Substitutions in a minibinder against Rhizobium phosphoenolpyruvate mutase

The starting design was a 64-residue minibinder whose two helices lay against a mostly helical face of phosphoenolpyruvate mutase from Rhizobium. All structures and binding outcomes were computed, not measured.

Target sequence: MAHGLRNLMDTNRLVRVLEAHTPLCGLIAQAAEFKSATVTRKFDAVWSSSLSDSAIRGKPDIEVVDHSSRLLSLHELMDVCSLPVIYDCDTGGNHLQLRSTVRSLERAGVSATIVEDKGGLKQNSLKGNMPGQLQLPIEDFCAKLQSAKTWQRNSDFMVIARIESLVLGNGMQDALTRARAYLRAGADGVMIHSHHQDPQEVLEFSKEFRRSGEKAPLVAVPTTYNAVNEETLFQAGVNVIIYANHLLRSSHKAMKQAASSILQYGRAAECEELCTPVGDILRCFDT

Starting binder sequence: MLTTEEQIDQVQDRLNTLMKRYVAAKKAGDPAYRELKRQIDAGFAEKRRLQDQLLREEARRAAS

Here is the predicted structure of the unmutated complex.
């Protein structure tokens, strides 16, 4: 049996995760390798992104893509990609919705889900024109995690708590308090999220998290703070890094460039250098 | 007798099987994928009904 995601995250090494929103993305992530005289790097898992699932359907990232569509897409991905899958659960809804989703993902063979500690949009809309979602009280999110973990049947499946304290401006002490509480409630790891270009708050959280003695997986998603390298994040205490939307964003840019070139020149010759040769595409799917 | 939660588990297991068959049928060009999709849609509708039933059952237990 191949090593599971839990075993990879329990080792003293960095786990690299790449977003994959189609079977083709999964094949690319699985085959990708960088090798030099001193290092070999591969991806260890793939990320099923809520943003990417919405975008490829022409929908905004506000939890409007139904679970059935996303679950079917996971089966298509897993048909060709053997890397463990981490599922972006957004808020997970209410406690019954989350534990049902956890059971569904577990039974489908998904390895982990990440659930954020915010309330659903319905809670915020009850206050009239109040926008957005609010961070759940610690006790309420802990109960939600406990409910999901109690219903889980496969001990290898992981529920990771995404802490929104820094993004929402609730501060470092709130983030650290929540991390401790969520792990005690049964979360298998935590994710710290930041929208700043400066990585400092993520590095500070990571160092304090490890200084407190926590050994659980710590996930970072360096989309905005993208200049900090993996070694710096790992030395601070991050052992799981998710590159959450780079395949989506790079393919979007490339598709726009090709479409523009065809319109500009009234032919395909000039955009050919932007394309993988047709023969190489056909060979991607050969056994 | 199956609890509502056990019925949800059974529906999910059937859905997983149907979805694997659907993917295989589409890959093979087998038109059976259309009927498999209809069965998948019906399964998700049944799962939603059971989830709603579970919510009502929990509300009654909290009220008693």
């Amino acid at each position: 049996m191949a090593h599971g995601l839990r075993n990879l995250m329990d080792t003293n090494r960095l786990v690299r995760v790449l977003e994959a929103h189609t079977p083709l993305c999964g094949l690319i992530a699985q085959a990708a390798e960088f090798k030099s005289a001193t290092v070999t790097r591969k991806f260890d898992a793939v990320w099923s992104s809520s943003l990417s699932d919405s975008a490829i359907r022409g929908k905004p990232d506000i939890e409007v893509v139904d679970h059935s569509s996303r679950l079917l897409s996971l089966h298509e991905l897993m048909d060709v990609c053997s890397l463990p899958v981490i599922y972006d659960c957004d808020t997970g809804g209410n406690h019954l919705q989350l534990r049902s989703t956890v059971r569904s993902l577990e039974r489908a063979g998904v390895s982990a889900t990440i659930v954020e500690d915010k309330g659903g949009l319905k809670q915020n809309s009850l206050k009239g024109n109040m926008p957005g979602q609010l961070q759940l009280p610690i006790e309420d999110f802990c109960a939600k995690l406990q409910s999901a973990k109690t219903w889980q049947r496969n001990s290898d499946f992981m529920v990771i708590a995404r802490i929104e304290s820094l993004v929402l401006g609730n501060g470092m002490q709130d983030a650290l308090t929540r991390a401790r509480a969520y792990l005690r409630a049964g979360a298998d790891g935590v994710m710290i999220h930041s929208h700043h270009q400066d990585p400092q708050e993520v590095l500070e959280f990571s160092k304090e998290f490890r200084r407190s003695g926590e050994k659980a997986p710590l996930v970072a998603v360096p989309t905005t703070y993208n200049a900090v390298n993996e070694e710096t994040l790992f030395q601070a205490g991050v052992n799981v890094i998710i590159y959450a939307n780079h395949l989506l964003r790079s393919s979007h840019k490339a598709m726009k460039q090709a479409a523009s070139s065809i319109l500009q020149y009234g032919r395909a010759a000039e955009c050919e250098e932007l394309c993988t040769p047709v023969g190489d595409i056909l060979r991607c799917f050969d056994t | 007798m199956l609890t509502t939660e056990e019925q949800i588990d059974q529906v999910q297991d059937r859905l997983n099987t149907l979805m694997k068959r659907y993917v295989a049928a589409k890959k093979a060009g087998d038109p059976a994928y259309r009927e498999l999709k209809r069965q998948i849609d019906a399964g998700f509708a049944e799962k939603r009904r059971l989830q709603d039933q579970l919510l009502r059952e929990e509300a009654r237990r909290a009220a008693s």

On the binder's first helix, Glu5, Asp9 and Asp13 paired with target arginines, Met19, Tyr22 and Val23 lay against the surface around target Leu72 and His75, and Lys27 met target Asp79. The second helix ran from target Ser68 to Leu96. Each round tested one binder substitution against the parent, meaning the best design up to that point.

Round 1. Phe44Leu replaced a second-helix ring that rested on target Ser68 and Leu71. The substitution seemed to leave predicted affinity about where it was, and the parent was retained. Leu44 kept Ser68 but lost Leu71, suggesting that the latter contact was dispensable here.

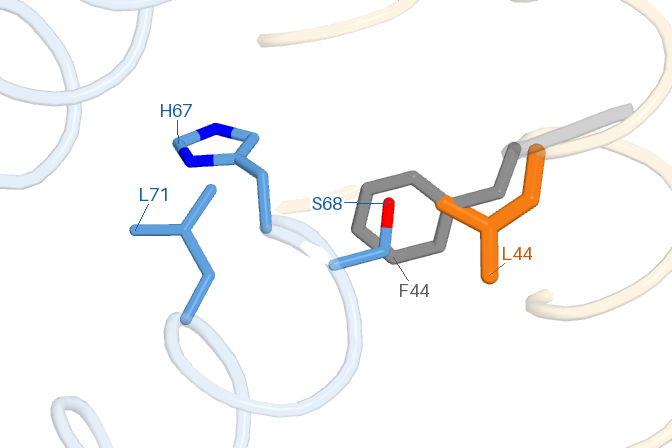
Phe44Leu beside target His67, Ser68 and Leu71, with the old side chain gray, the new one orange and target residues blue. These views use one predicted model apiece and draw its polar contacts as dashes; the text follows the consensus of the predictions, so the two can differ.

Round 2. Glu58Met removed a charge from a side chain lying against target Leu96. Benchmarked against the parent, the variant ranked about equally for predicted binding and was not kept. Met58 also lay on Leu96, a contact that the carbon chain of either residue could presumably supply.

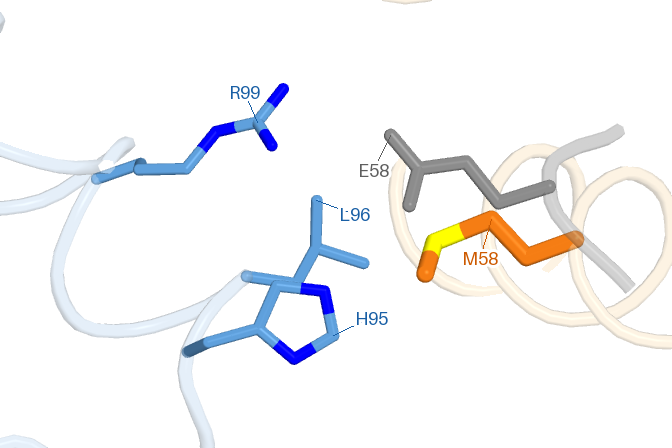
Glu58Met near target His95, Leu96 and Arg99.

Round 3. Glu5Trp replaced a first-helix residue that formed a salt bridge with target Arg99 and touched Trp151. For this variant, computed affinity improved greatly, and it became the parent. Trp5 packed against target Arg99, Ser100, Arg103 and Trp151. A broad indole ring suits both arginine side chains and aromatic neighbors, and covering this surface probably outweighed the lost ion pair. Binder Gln12 also gained a hydrogen bond to target Ser100.

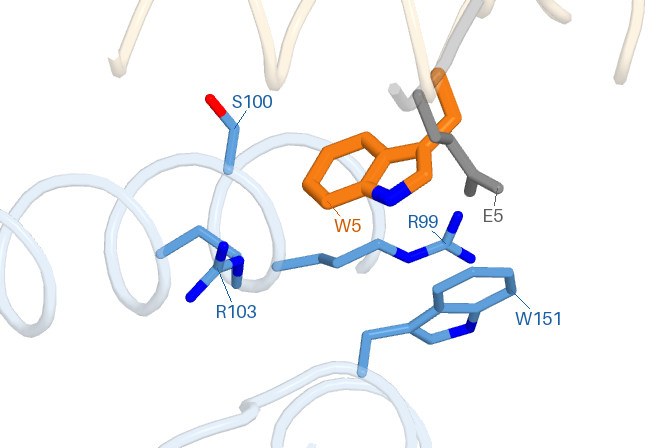
Glu5Trp among target Arg99, Ser100, Arg103 and Trp151.

Round 4. Phe44Met put a flexible chain in place of the ring on target Ser68 and Leu71. Following the substitution, the modelled complex was much less stable, so the parent stood. Met44 touched Ser68 and Ser69 but not Leu71. Farther away, binder Trp5 left target Arg103, and binder Asp9 lost its salt bridges to Arg107 and Arg153. Because leucine had also given up Leu71 without penalty, these distant changes were the likelier cause.

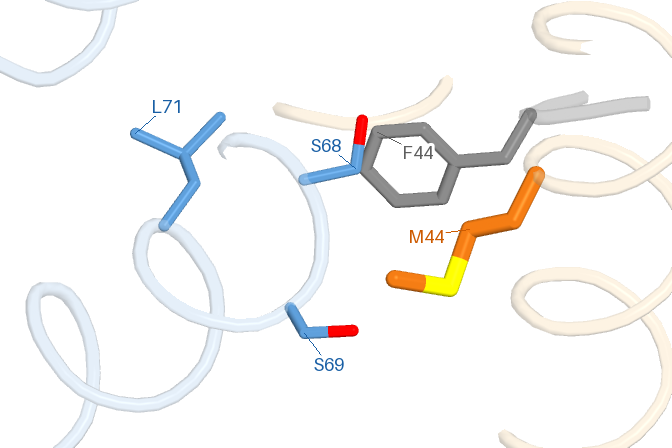
Phe44Met beside target Ser68, Ser69 and Leu71.

Round 5. Asp9Glu lengthened a first-helix acid that was paired with target Arg103, Arg107 and Arg153. Predicted affinity appeared essentially unchanged, and Asp9 stayed. Glu9 preserved those salt bridges and added packing against Arg103, so the arginine cluster evidently accommodated a carboxylate at either length.

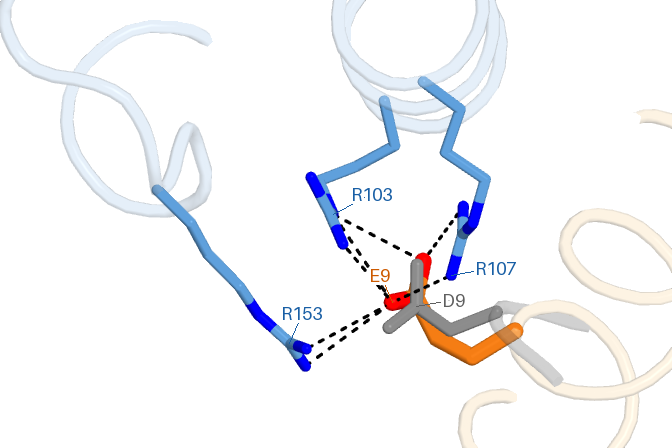
Asp9Glu among target Arg103, Arg107 and Arg153.

Round 6. Lys27Leu altered the far end of the first helix, where lysine formed a salt bridge with target Asp79. Compared with the parent, the variant ranked lower for predicted binding and was dropped. Leu27 only grazed Asp79. The shorter, uncharged side chain probably offered nothing to replace the ion pair.

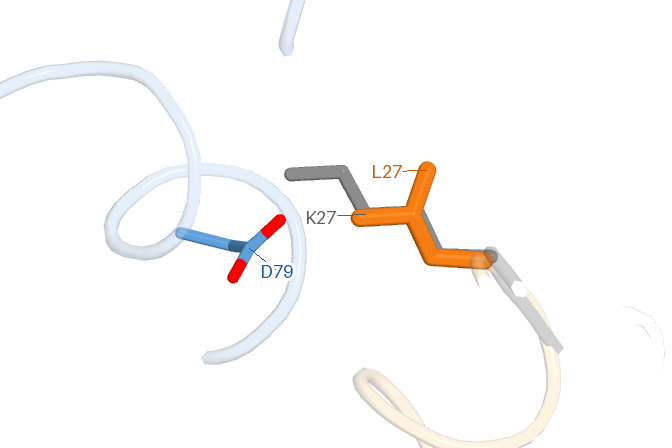
Lys27Leu opposite target Asp79.

Round 7. Leu55Val shortened a second-helix residue in marginal contact with target Asn94 and Leu96. For this variant, modelled affinity held steady, and the parent was unchanged. Val55 just reached Leu96, consistent with a peripheral position that had little to lose.

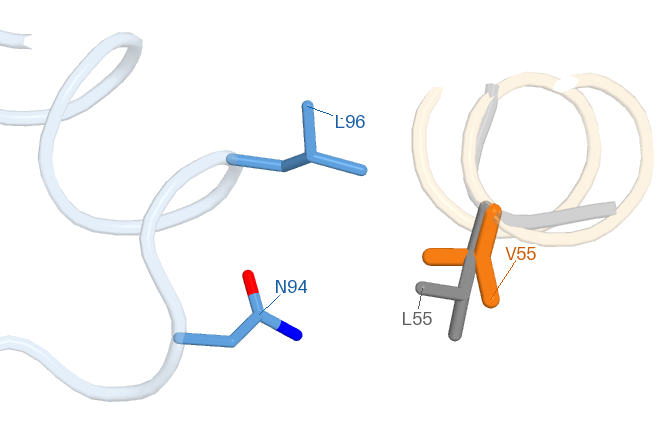
Leu55Val near target Asn94 and Leu96.

Round 8. Asp9Ile placed a branched hydrocarbon where the acid had engaged target Arg103, Arg107 and Arg153. After this substitution, the predicted complex was far less stable, and the variant was discarded. The binder adopted a different pose, with Ile9 only brushing target Gln146 and Thr150. Losing the charge that complemented the arginines plausibly undermined the original arrangement.

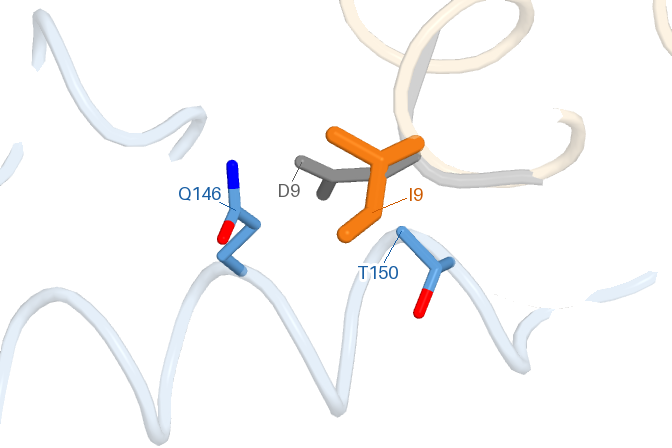
Asp9Ile near target Gln146 and Thr150, with the old binder laid onto the new pose.

Round 9. Gln51Leu replaced a second-helix amide that was hydrogen-bonded to target Ser100. The substitution seemed to raise predicted affinity, and the variant became the parent, now carrying Trp5 and Leu51. Leu51 packed against Ser100, while binder Glu58 gained a hydrogen bond to target His95. Nonpolar cover may have been worth more here than a hydrogen bond that water could also provide.

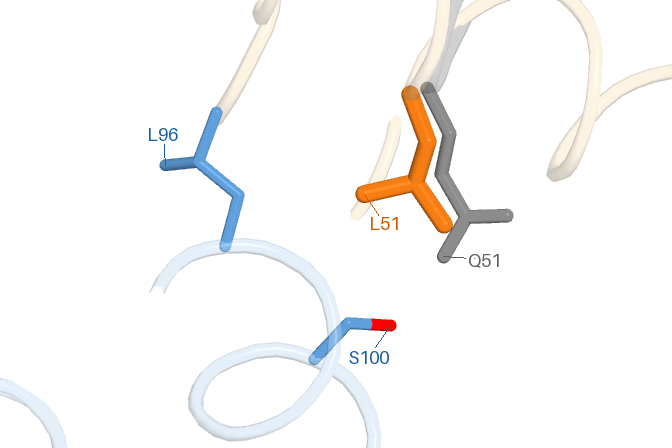
Gln51Leu beside target Leu96 and Ser100.

Round 10. Asp9Trp introduced a bulky ring in place of the acid, which in this parent paired with target Arg103 and Arg107. Against the parent, the variant ranked far lower for computed binding and was not carried forward. It could not be placed reliably on the target, so its contacts were uncertain. Together with the glutamate and isoleucine results, this suggested that position 9 needed a negative charge.

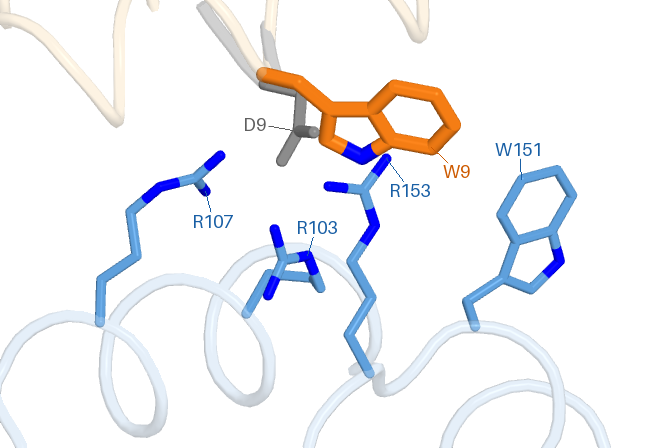
Asp9Trp near target Arg103, Arg107, Trp151 and Arg153, with the variant laid onto the earlier design's pose.

Round 11. Met19Gly removed a first-helix side chain that nestled against target Leu71, Leu72 and His75. For this variant, predicted affinity declined sharply, and Met19 was retained. Gly19 scarcely reached Leu72 and His75, and binder Asp9, Asp13 and Asn16 each lost an interaction with target Arg107. The substitution probably left a hydrophobic patch uncovered, and glycine may also have loosened the helix.

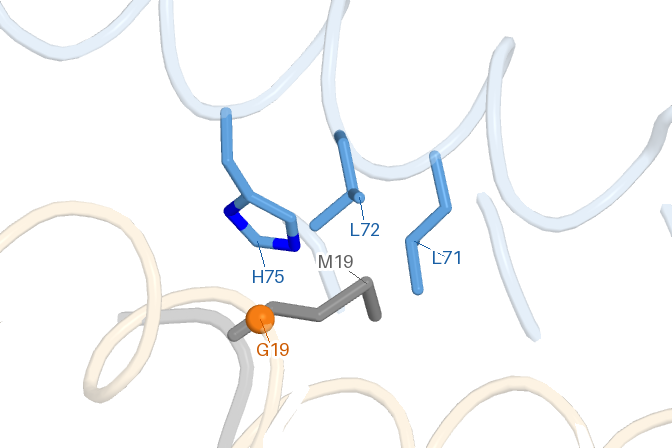
Met19Gly against target Leu71, Leu72 and His75.

Round 12. Leu55Phe enlarged a residue that now rested on target Leu96. Following the substitution, the modelled complex was about equally stable, and Leu55 stayed. Phe55 lay on Leu96 without finding new partners. As with valine, side-chain size seemed to matter little at this edge.

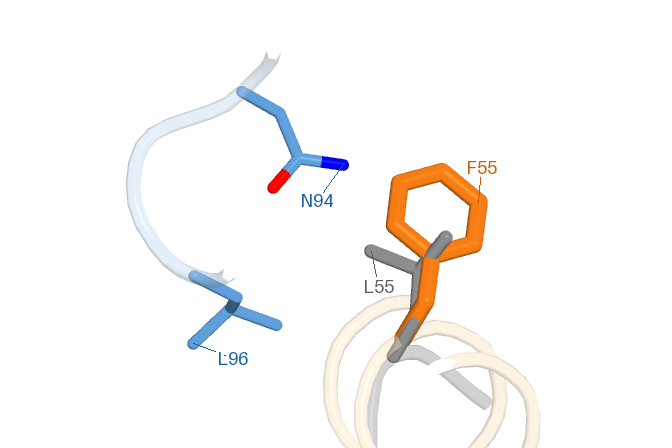
Leu55Phe near target Asn94 and Leu96.

Round 13. Gln12Ile replaced a first-helix amide that was hydrogen-bonded to target Ser100 and Ser104. Predicted affinity appeared higher, and the variant became the parent, adding Ile12 to Trp5 and Leu51. Ile12 packed against target Arg103 and Ser104. Binder Asp13 gained a salt bridge to Arg103, although Asp9 lost its bridge to Arg107. Nonpolar contact with the arginine's stem may have helped, but its effect could not be separated from the rearranged ion pairs.

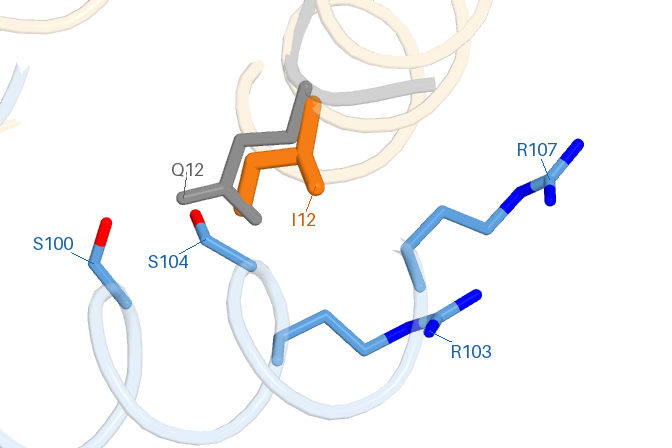
Gln12Ile among target Ser100, Arg103, Ser104 and Arg107.

Round 14. Phe44Met was tested on the new parent, where the ring still contacted target Ser68 and Leu71. The variant ranked about level with that parent for predicted binding and was not kept. Met44 touched only Ser68, and binder Asp13 lost its bridge to target Arg103, but the contacts of Trp5 and Asp9 survived. The penalty in round 4 therefore seemed to depend on the surrounding design rather than on methionine itself.

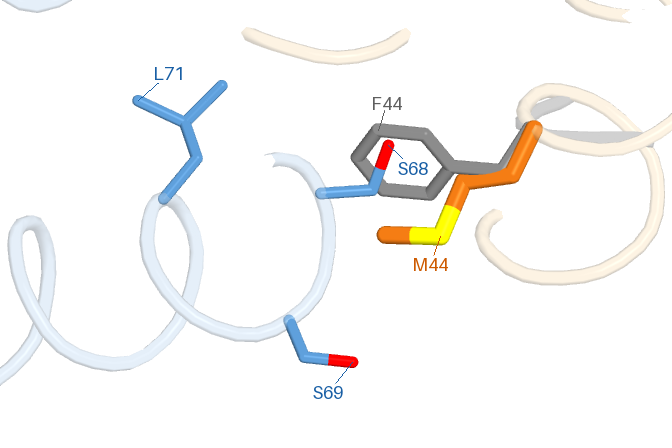
Phe44Met beside target Ser68, Ser69 and Leu71.

Round 15. Asp9Glu was also revisited, with the aspartate now paired with target Arg103 and Arg153. For this variant, computed affinity held steady, and the parent remained. Glu9 kept both salt bridges and packed against Arg103, while binder Asp13 lost its bridge to that arginine. The two acids again appeared interchangeable.

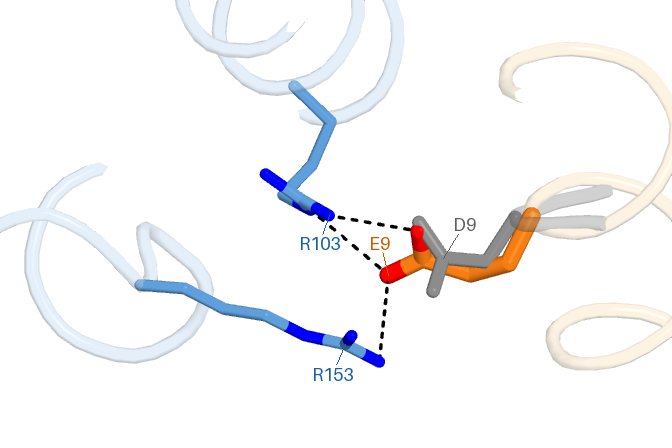
Asp9Glu beside target Arg103 and Arg153.

The best design overall came from round 13 and combined Glu5Trp, Gln51Leu and Gln12Ile. It ranked far above the starting design for predicted binding, and its interface was modelled with confidence.

Final binder sequence: MLTTWEQIDQVIDRLNTLMKRYVAAKKAGDPAYRELKRQIDAGFAEKRRLLDQLLREEARRAAS

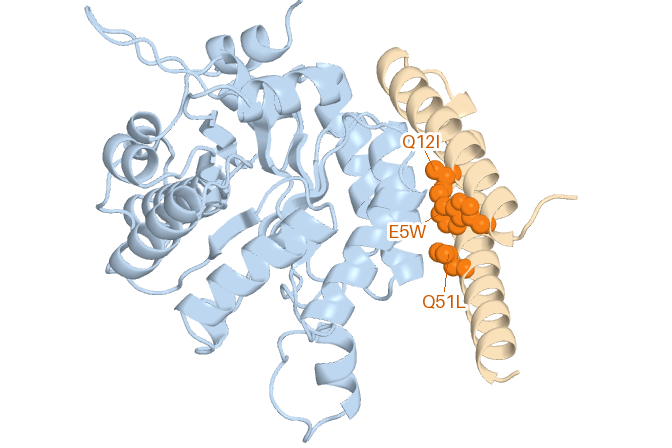
The final complex, with the target pale blue, the binder pale orange and the side chains that differ from the start shown as orange spheres.

Overall, the predictions favored nonpolar packing alongside well-placed charges. At binder position 5, they favored a large aromatic ring over target Arg99, Arg103 and Trp151. At positions 12 and 51, aliphatic side chains were preferred to glutamine, covering the surface from target Leu96 to Ser104. Position 9 called for aspartate or glutamate facing the arginine cluster, position 19 for a hydrophobic side chain such as methionine on target Leu71, Leu72 and His75, and position 27 for a positive charge opposite target Asp79.

Positions 55 and 58 tolerated the alternatives tried without predicted gain. Position 44 accepted leucine, but methionine was tolerated in only one of two parents, leaving phenylalanine the safer choice. The changes to avoid, according to the predictions, were a hydrophobic residue at position 9, removal of the side chain at position 19, and loss of the salt bridge at position 27.